The site on this target, a WD domain (G-beta repeat) protein from Streptomyces platensis, poses a mixed chemical problem. A beta strand offers backbone groups that need hydrogen-bond partners, while the side chains around it range from greasy to charged. A binder has to cover this surface without stripping water from polar groups it cannot satisfy.

Target sequence: MLVLALIATGVAFWQRQTAVTAQHTAITAQHRAQSRQLAAQSDALLKSDPDLASLLAVHAHHTSPTAEAAASLYRAAALPLRSRLAISSVADSIAFSPDGKILATGSGDGTMRLWNPAVPNEVEAIKHICRVLHRDFTDEERSAYLRGQATAPVCPATPAH

Starting minibinder, 63 residues: PSAYMMEVYEIGKRVAKELGLDPTIRMKDEPGEPEVIEFKGLSPKEIEILRKAIFKELEKMNQ

Predicted complex (target, then binder):
């Protein structure tokens, strides 16, 4: 009686641990997929709506720190840097590296430049973005891009005045 | 200069040599300015070739 009860308890515990692990794996995979989708949306909007693109990049990283989210963060953080690129020649070409950490510009003067957008990691990229934005998604943006999901604030408001 | 940008600089120098290109390469790291690596003396076609090759190497490094 006692030995069978201990075996049954052990089997039940092991089955619970297996189910919990499978659930965690599925949730992790879902978050990674959502992160990649949000990063892709950020990349698509970067030129036309840079504030929304920046919010989406931060949210992608918060959802899951995928390589795609990191690349989107670095691209968004580099937007203020564009005004400081050598402007005497409008860059004839601009491209980001696959990881978004390097911006390449080609100039008519025969110079290629590789820029580090001055943010060494994702944490600093988020701080840089949020220092400029000071806002969260609007309800309209949530409907259009987040399927109405309630999320933690992307760039928490500074103390109210 | 940051360790990452020094690594990118060495990759750019190596890749340019492998492609048979001889650009003048400078690292600019001035206070208050972003770090930048300049490859001077390249045609527009050479710029595109070099950029693609460097980015391919960066992708391999980040795996």
């Amino acid at each position: 009686m006692l030995v069978l009860a201990l075996i049954a308890t052990g089997v039940a515990f092991w089955q619970r641990q297996t189910a919990v692990t499978a659930q965690h794996t599925a949730i992790t995979a879902q978050h990674r997929a959502q992160s990649r989708q949000l990063a892709a949306q950020s990349d698509a909007l970067l030129k036309s709506d840079p504030d929304l693109a920046s919010l989406l990049a931060v949210h992608a990283h918060h959802t899951s720190p995928t390589a795609e989210a990191a690349a989107s963060l670095y691209r968004a953080a580099a937007l203020p840097l564009r005004s400081r690129l050598a402007i005497s020649s409008v860059a004839d070409s601009i491209a980001f590296s696959p990881d978004g950490k390097i911006l390449a510009t080609g100039s008519g003067d025969g110079t290629m430049r590789l820029w580090n957008p001055a943010v060494p990691n994702e944490v600093e990229a988020i701080k840089h973005i949020c220092r400029v934005l000071h806002r969260d998604f609007t309800d309209e943006e949530r409907s259009a891009y987040l399927r109405g999901q309630a999320t933690a604030p992307v760039c928490p408001a500074t103390p109210a005045h | 200069p940051s360790a990452y940008m020094m690594e990118v600089y060495e990759i750019g120098k190596r890749v340019a040599k492998e492609l048979g290109l001889d650009p003048t390469i400078r690292m600019k790291d001035e206070p208050g300015e972003p770090e930048v690596i300049e490859f001077k003396g390249l045609s527009p076609k050479e710029i595109e070739i070099l950029r693609k090759a460097i980015f391919k190497e960066l992708e391999k490094m980040n795996q």

Every structure and binding outcome here is computed, and none is measured.

In the starting model, the binder's second strand and flanking loops form backbone hydrogen bonds with target Gly110, Met112, Leu114 and Asn116. Its second helix lies over target Met112, Leu114 and the stretch from Ala95 to Asp99, and its first helix reaches Asp99, Lys101 and Ile102. Residues numbered above 63 always belong to the target here, and the rest to the binder. Each mutant is compared with its parent, the best design at that point.

## Mutant 1: E35K, K40F

The E35K and K40F pair is flagged as probably indistinguishable from the parent in predicted binding. Binder Glu35, in the loop before the second strand, makes a backbone hydrogen bond to target Asn116, whereas lysine only brushes that region. On the strand, Phe40 rests against target Thr111 just as Lys40 does, so the ring finds no new partner. Neither replacement is kept.

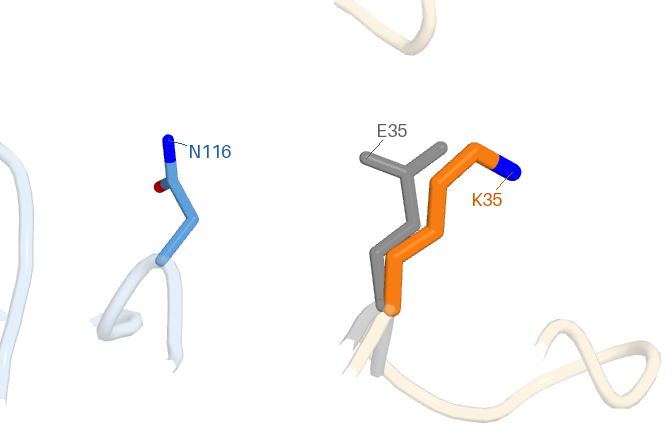
Binder E35K beside target Asn116, with the old side chain gray, the new one orange and the target in blue. Dashes in these pictures mark polar contacts in a single prediction; the text goes by what most predictions agree on, which may be fewer bonds.

## Mutant 2: P34M, G41Y, F55R

The combined P34M, G41Y and F55R change seems to hurt predicted binding badly. In the parent, loop residue Pro34 grazes target Trp115 and Asn116, Gly41 bonds to the backbone of Gly110, and helical Phe55 covers Ala95 through Pro98 and Ala104. The mutant cannot be placed reliably, so its contacts are unknown. Tyrosine may strain a turn suited to glycine, or arginine may fit the Phe55 patch poorly. The parent stays.

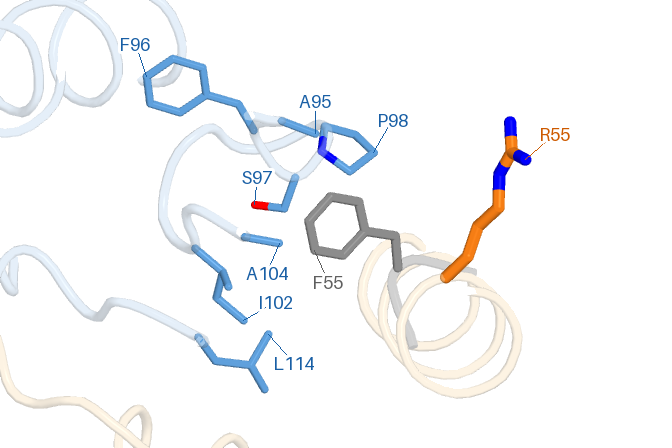
Binder F55R with target Ala95, Phe96, Ser97, Pro98 and Ala104.

## Mutant 3: F39D, L50E

Applied to the parent, F39D and L50E strongly disfavor modeled binding. Binder Phe39, on the strand, lies against target Met112 and Leu114, and Leu50 meets Met112 from the second helix. With both made acidic, no dependable binding arrangement emerges. The likely cause is the cost of burying carboxylates against nonpolar side chains, and the pair is dropped.

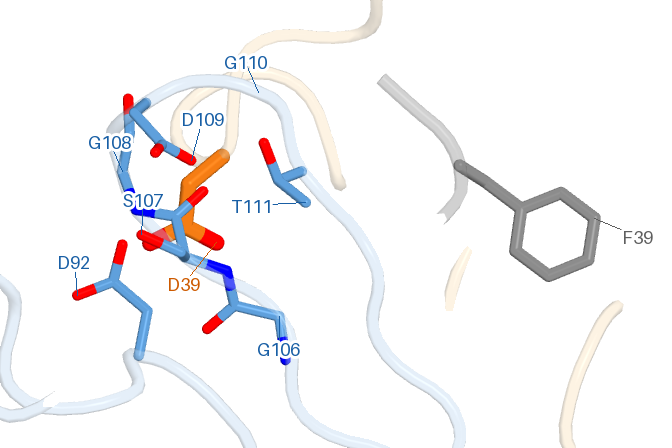
Binder F39D, laid onto the parent's pose, near target Asp92 and Gly106 through Thr111.

## Mutant 4: E38A, F39K, F55M

Modeling suggests that, upon E38A, F39K and F55M, the binder loses much of its affinity for the target. Alanine cannot reproduce the salt bridge from binder Glu38 to target Arg113, lysine brings charge to the Met112 and Leu114 patch, and methionine replaces the ring near Pro98. The first two are plausible culprits, but the mutant's placement is too uncertain to tell. None is carried forward.

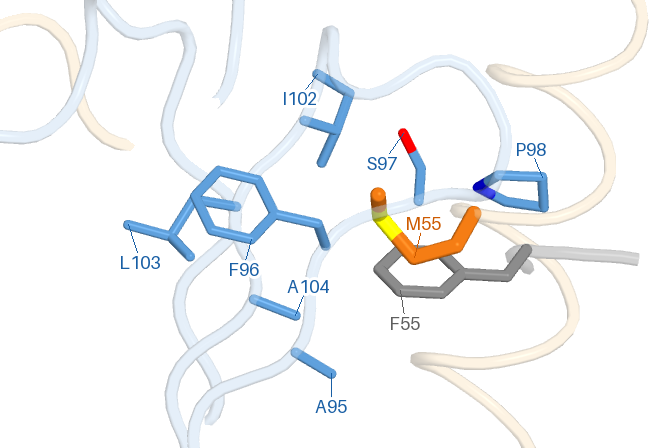
Binder F55M, laid onto the parent's pose, with target Ala95 through Pro98 and Ile102 through Ala104.

## Mutant 5: P44S, L58I, E59D

P44S, L58I and E59D, all in the second helix, are flagged as probably level with the parent in predicted affinity. Position 44 has no lasting target contact either way, position 58 shifts from target Ile102 to Ser97, and the shorter acid at 59 still meets Pro98. A salt bridge appears between binder Glu33 and target Arg84 without evident net benefit, so the parent stands.

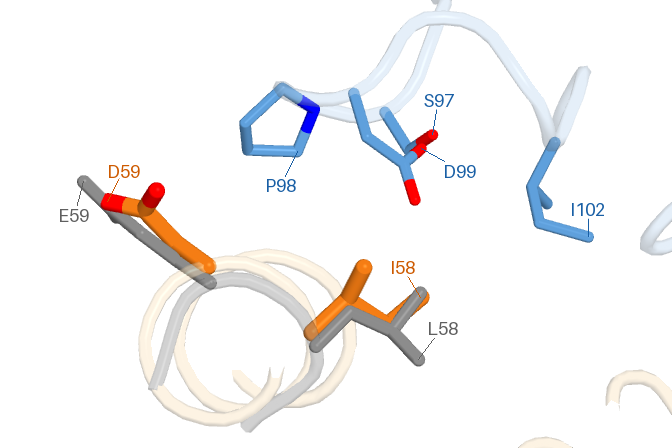
Binder L58I and E59D with target Ser97, Pro98, Asp99 and Ile102.

## Mutant 6: K17A, L21M

The K17A and L21M change seems to help predicted binding. Position 17 in the first helix and position 21 in the following loop have no steady hold on the target before or after, and binder Val8 even loses its packing against target Ile102. The contacts do not explain the gain, although alanine's preference for helices could help the binder's own fold. This mutant becomes the parent.

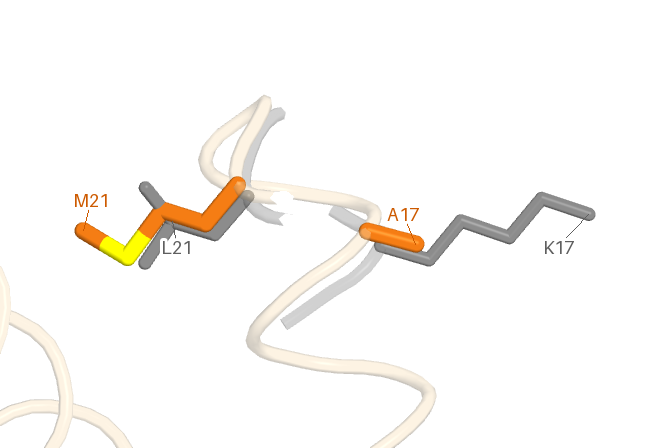
Binder K17A and L21M, with no target residue close enough to be drawn.

## Mutant 7: Y4S, I47M

Applied to the parent, Y4S and I47M are about binding-neutral in the model. Serine in the first helix gives up the tyrosine's packing against target Lys101 and Ile102. In the second helix, the longer Met47 retains target Gly110 and Met112 and also reaches Thr111. A loss and a gain may cancel, or both may matter little. Neither replacement is kept.

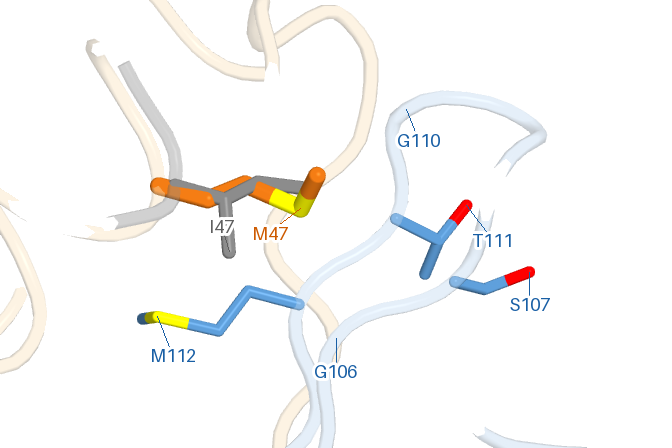
Binder I47M with target Gly110, Thr111 and Met112.

## Mutant 8: E38K, I54D

Modeling suggests that, upon E38K and I54D, the binder's affinity falls sharply. Lysine puts a positive charge where binder Glu38 pairs with target Arg113, and aspartate puts a negative one where helical Ile54 covers target Leu114. No trustworthy complex results. Repulsion and charge burial are both reasonable explanations, and the parent is retained.

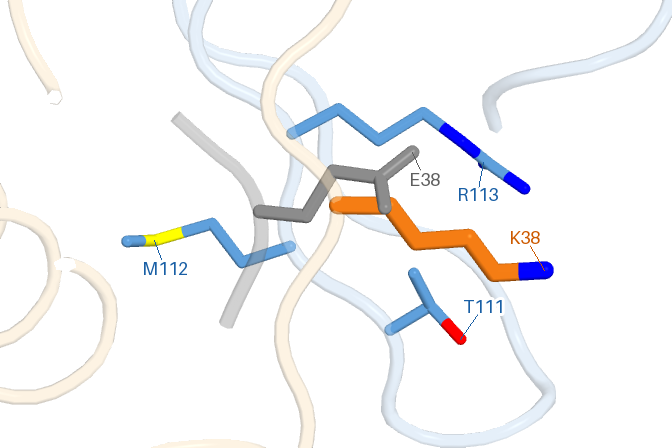
Binder E38K with target Thr111, Met112 and Arg113.

## Mutant 9: P34K, E38L

P34K with E38L is flagged as probably looser than the parent in the prediction. Binder Pro34 lies against target Leu81 in this parent, while Lys34 finds no stable partner. Leu38 touches target Thr111 and Arg113 but cannot form the salt bridge, and the backbone bond from binder Glu35 to Asn116 also disappears. New packing of Met5 on target Trp115 and Phe55 on Ile102 apparently fails to compensate, and the mutant is set aside.

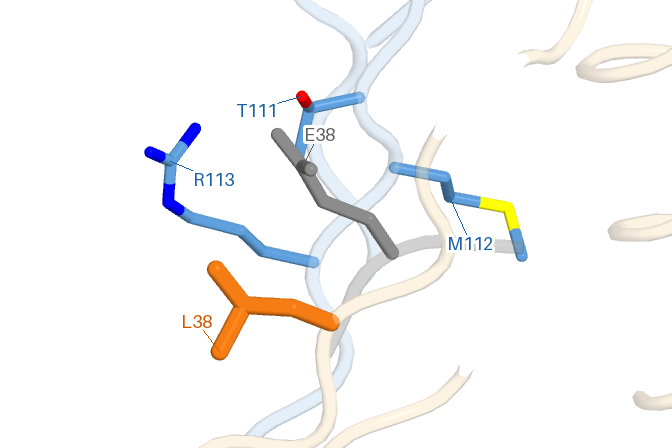
Binder E38L with target Thr111, Met112 and Arg113.

## Mutant 10: L50K, I54W

The L50K and I54W change seems to hurt modeled binding severely. The parent's Leu50 and Ile54 sit one helical turn apart, covering target Met112 and Leu114 respectively, and the mutant has no convincing docked position. Lysine probably pays for burying its charge, and tryptophan may be too large for the space. Both are discarded.

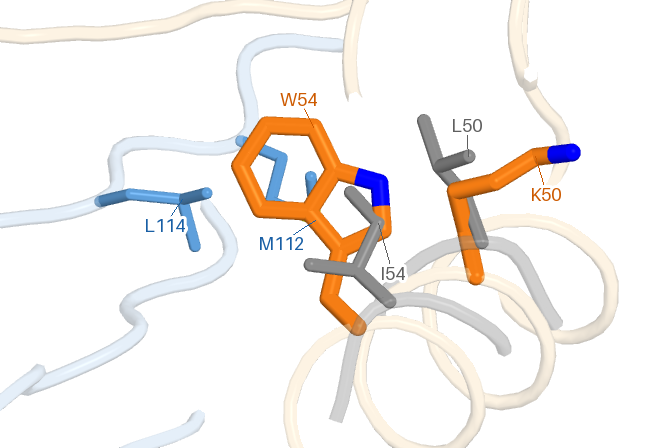
Binder I54W and L50K, laid onto the parent's pose, with target Met112 and Leu114.

## Mutant 11: F39Y, L58I

Applied to the parent, F39Y and L58I favor predicted binding. Binder Tyr39 preserves the backbone bond to target Met112 and the ring's contact with Met112 and Leu114, and its hydroxyl has no evident target partner. Ile58 only skims target Ser97, Asp99 and Ile102, where leucine rests against Ile102. These contacts offer no clear reason for the gain. L58I also occurs in the neutral mutant 5, which hints at tyrosine without isolating it. Both replacements enter the parent.

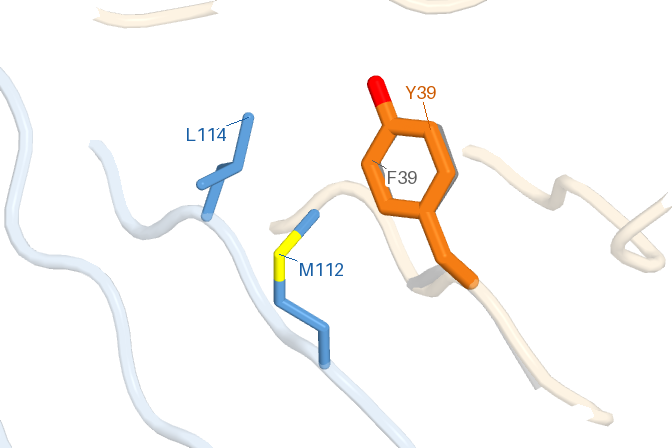
Binder F39Y with target Met112 and Leu114.

## Mutant 12: M21F, Y39F

Modeling suggests that, upon M21F and Y39F, the binder loses a great deal of affinity. Position 39 keeps the same contacts with target Met112 and Leu114, and loop position 21 stays off the interface, so the contacts leave the drop unexplained. The hydroxyl may matter, or a rigid ring at 21 may disturb the binder's fold. The parent keeps Met21 and Tyr39.

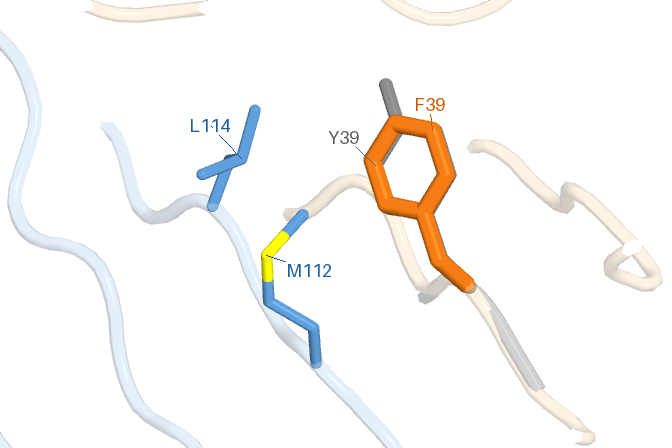
Binder Y39F with target Met112 and Leu114.

## Mutant 13: R26E, E35F, F55D

R26E, E35F and F55D together are flagged as probably tighter than the parent in the model. Position 26, on the first strand, has no steady target contact. Phe35 keeps the backbone bond to target Asn116 and trades a further hydrogen bond for packing against it, while binder Pro34 gains contact with Trp115.

Asp55 retains only target Pro98 from the broad patch that phenylalanine covers. That coverage is evidently dispensable in this combination, perhaps because an acid here can remain in contact with water. No single replacement can be credited, and all three pass into the parent.

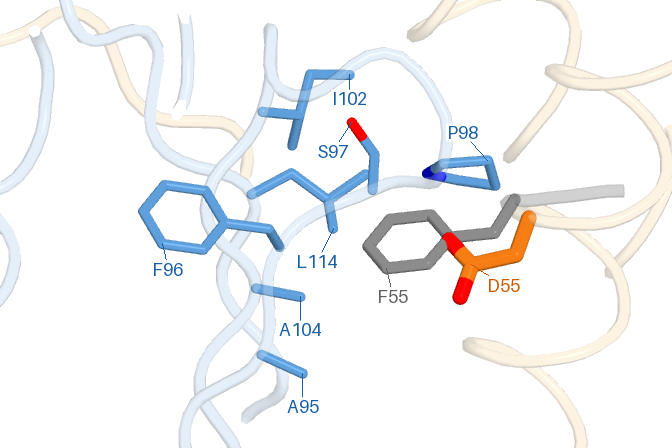
Binder F55D with target Ala95, Phe96, Ser97, Pro98 and Ala104.

## Mutant 14: V36M, D55V

The V36M and D55V change seems to hurt computed affinity greatly. Binder Val36 spans target Arg113 and Trp115, whereas methionine holds only Trp115. Val55 leaves target Pro98 and just grazes Ala95, Phe96 and Ala104.

Elsewhere the binder loses hydrogen bonds from Tyr4 to Asp99 and from the Phe35 backbone to Asn116, along with the Pro34 contact on Leu81, while Met5 gains Trp115 and Ile58 gains Ile102. Such scattered changes suggest a shifted fit, possibly from removing a strand-favoring valine at 36. The parent is unchanged.

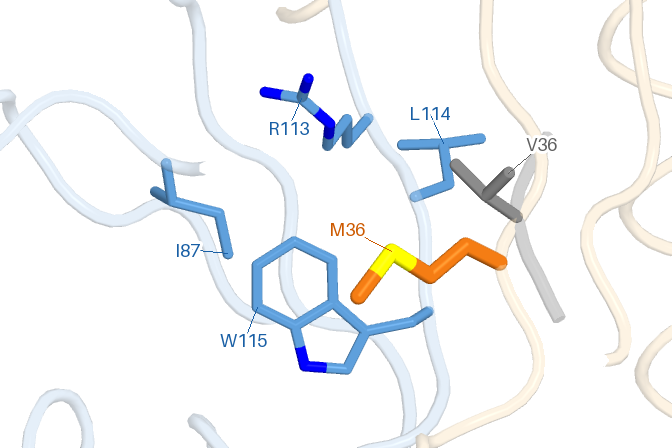
Binder V36M with target Ile87, Arg113, Leu114 and Trp115.

## Mutant 15: F35P, L50Y

Applied to the parent, F35P and L50Y heavily disfavor predicted binding. Binder Pro35 keeps the backbone bond and packing with target Asn116, Tyr50 still meets Met112, and binder Arg51 now touches Met112 too. The contacts therefore do not account for the loss. Proline may constrain the loop, or tyrosine may crowd a space that suits leucine. Neither is adopted.

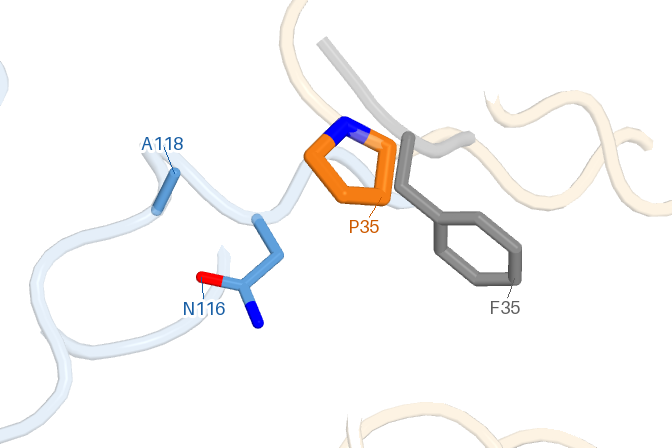
Binder F35P with target Asn116 and Ala118.

## Mutant 16: Y4D, V8R

Modeling suggests that, upon Y4D and V8R in the first helix, the binder loses affinity. Asp4 forms a salt bridge with target Lys101, replacing the tyrosine's hydrogen bond to Asp99 and its packing on Lys101 and Ile102. Arg8 pairs with target Asp99 and lies against Ile102, which valine scarcely reaches. Meanwhile binder Ile54 loses contact with Leu114. Surface salt bridges compete with water and may not repay the lost packing, so this is a plausible net cost. The parent stays.

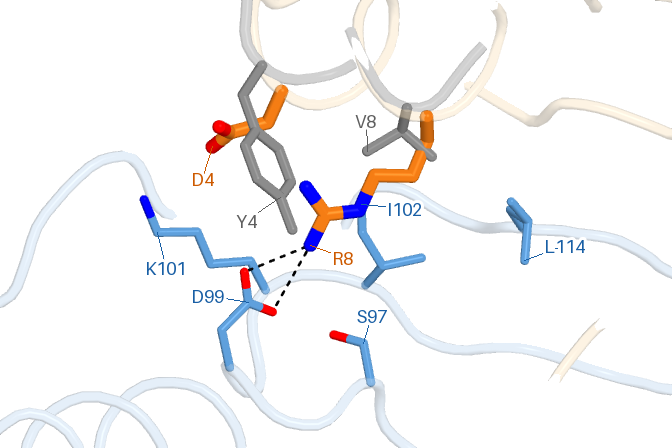
Binder V8R and Y4D with target Asp99, Lys101, Ile102 and Leu114.

## Mutant 17: Y39W, G41S, L42M

Y39W, G41S and L42M are flagged as probably looser than the parent in predicted binding. Binder Trp39 maintains the backbone bond to target Met112 and covers Met112 and Leu114, and loop positions 41 and 42 still bond to the Gly110 backbone. Only the contact from binder Lys40 to Thr111 is lost. A bulkier ring or less flexible turn may nudge this end of the strand. The replacements are not kept.

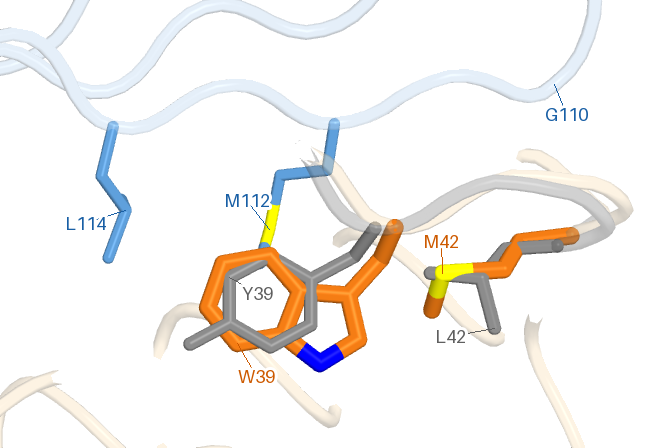
Binder Y39W and L42M with target Gly110, Met112 and Leu114.

## The resulting design

Mutant 13 is the best design overall, with far better predicted binding than the start and a confidently modeled interface. It carries K17A, L21M, R26E, E35F, F39Y, F55D and L58I.

Final sequence: PSAYMMEVYEIGKRVAAELGMDPTIEMKDEPGEPFVIEYKGLSPKEIEILRKAIDKEIEKMNQ

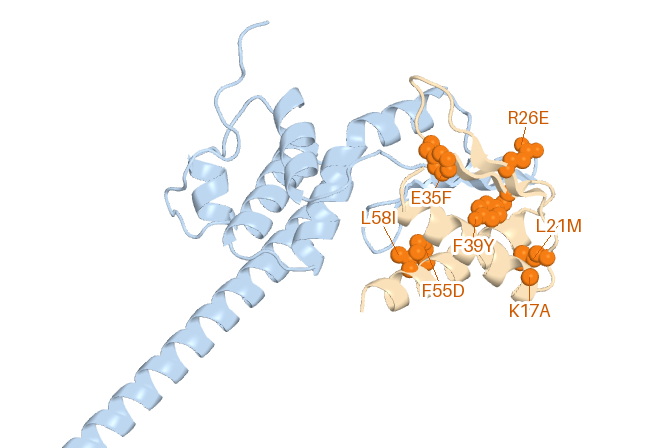
The whole final complex, with the target pale blue, the binder pale orange and side chains that differ from the start as orange spheres.

The predictions favor a binder whose residues 35 to 42 pair along the target backbone from Asn116 to Gly110, with nonpolar cover over target Met112 and Leu114. That cover comes from an aromatic ring at binder position 39, tyrosine in the best design, and medium-sized aliphatic side chains at 47, 50 and 54. Along the strand, the favored designs keep Glu38 opposite target Arg113 and Val36 against Arg113 and Trp115, with Pro34 and Gly41 in the flanking loops.

The edges appear more flexible in their demands. The best design has phenylalanine at 35 against target Asn116 and aspartate at 55 beside Pro98, and Tyr4 can be lost without net cost when I47M accompanies it. Ala17, Met21 and Glu26 are worth retaining because they arrive with predicted gains, although none has a steady target contact.

The predictions argue against charge at binder positions 39, 50 and 54, larger rings at those positions, and loss of the acid at 38. They also give no support to trading packing for salt bridges on the first helix. Since every mutant combines replacements, each of these preferences remains an inference.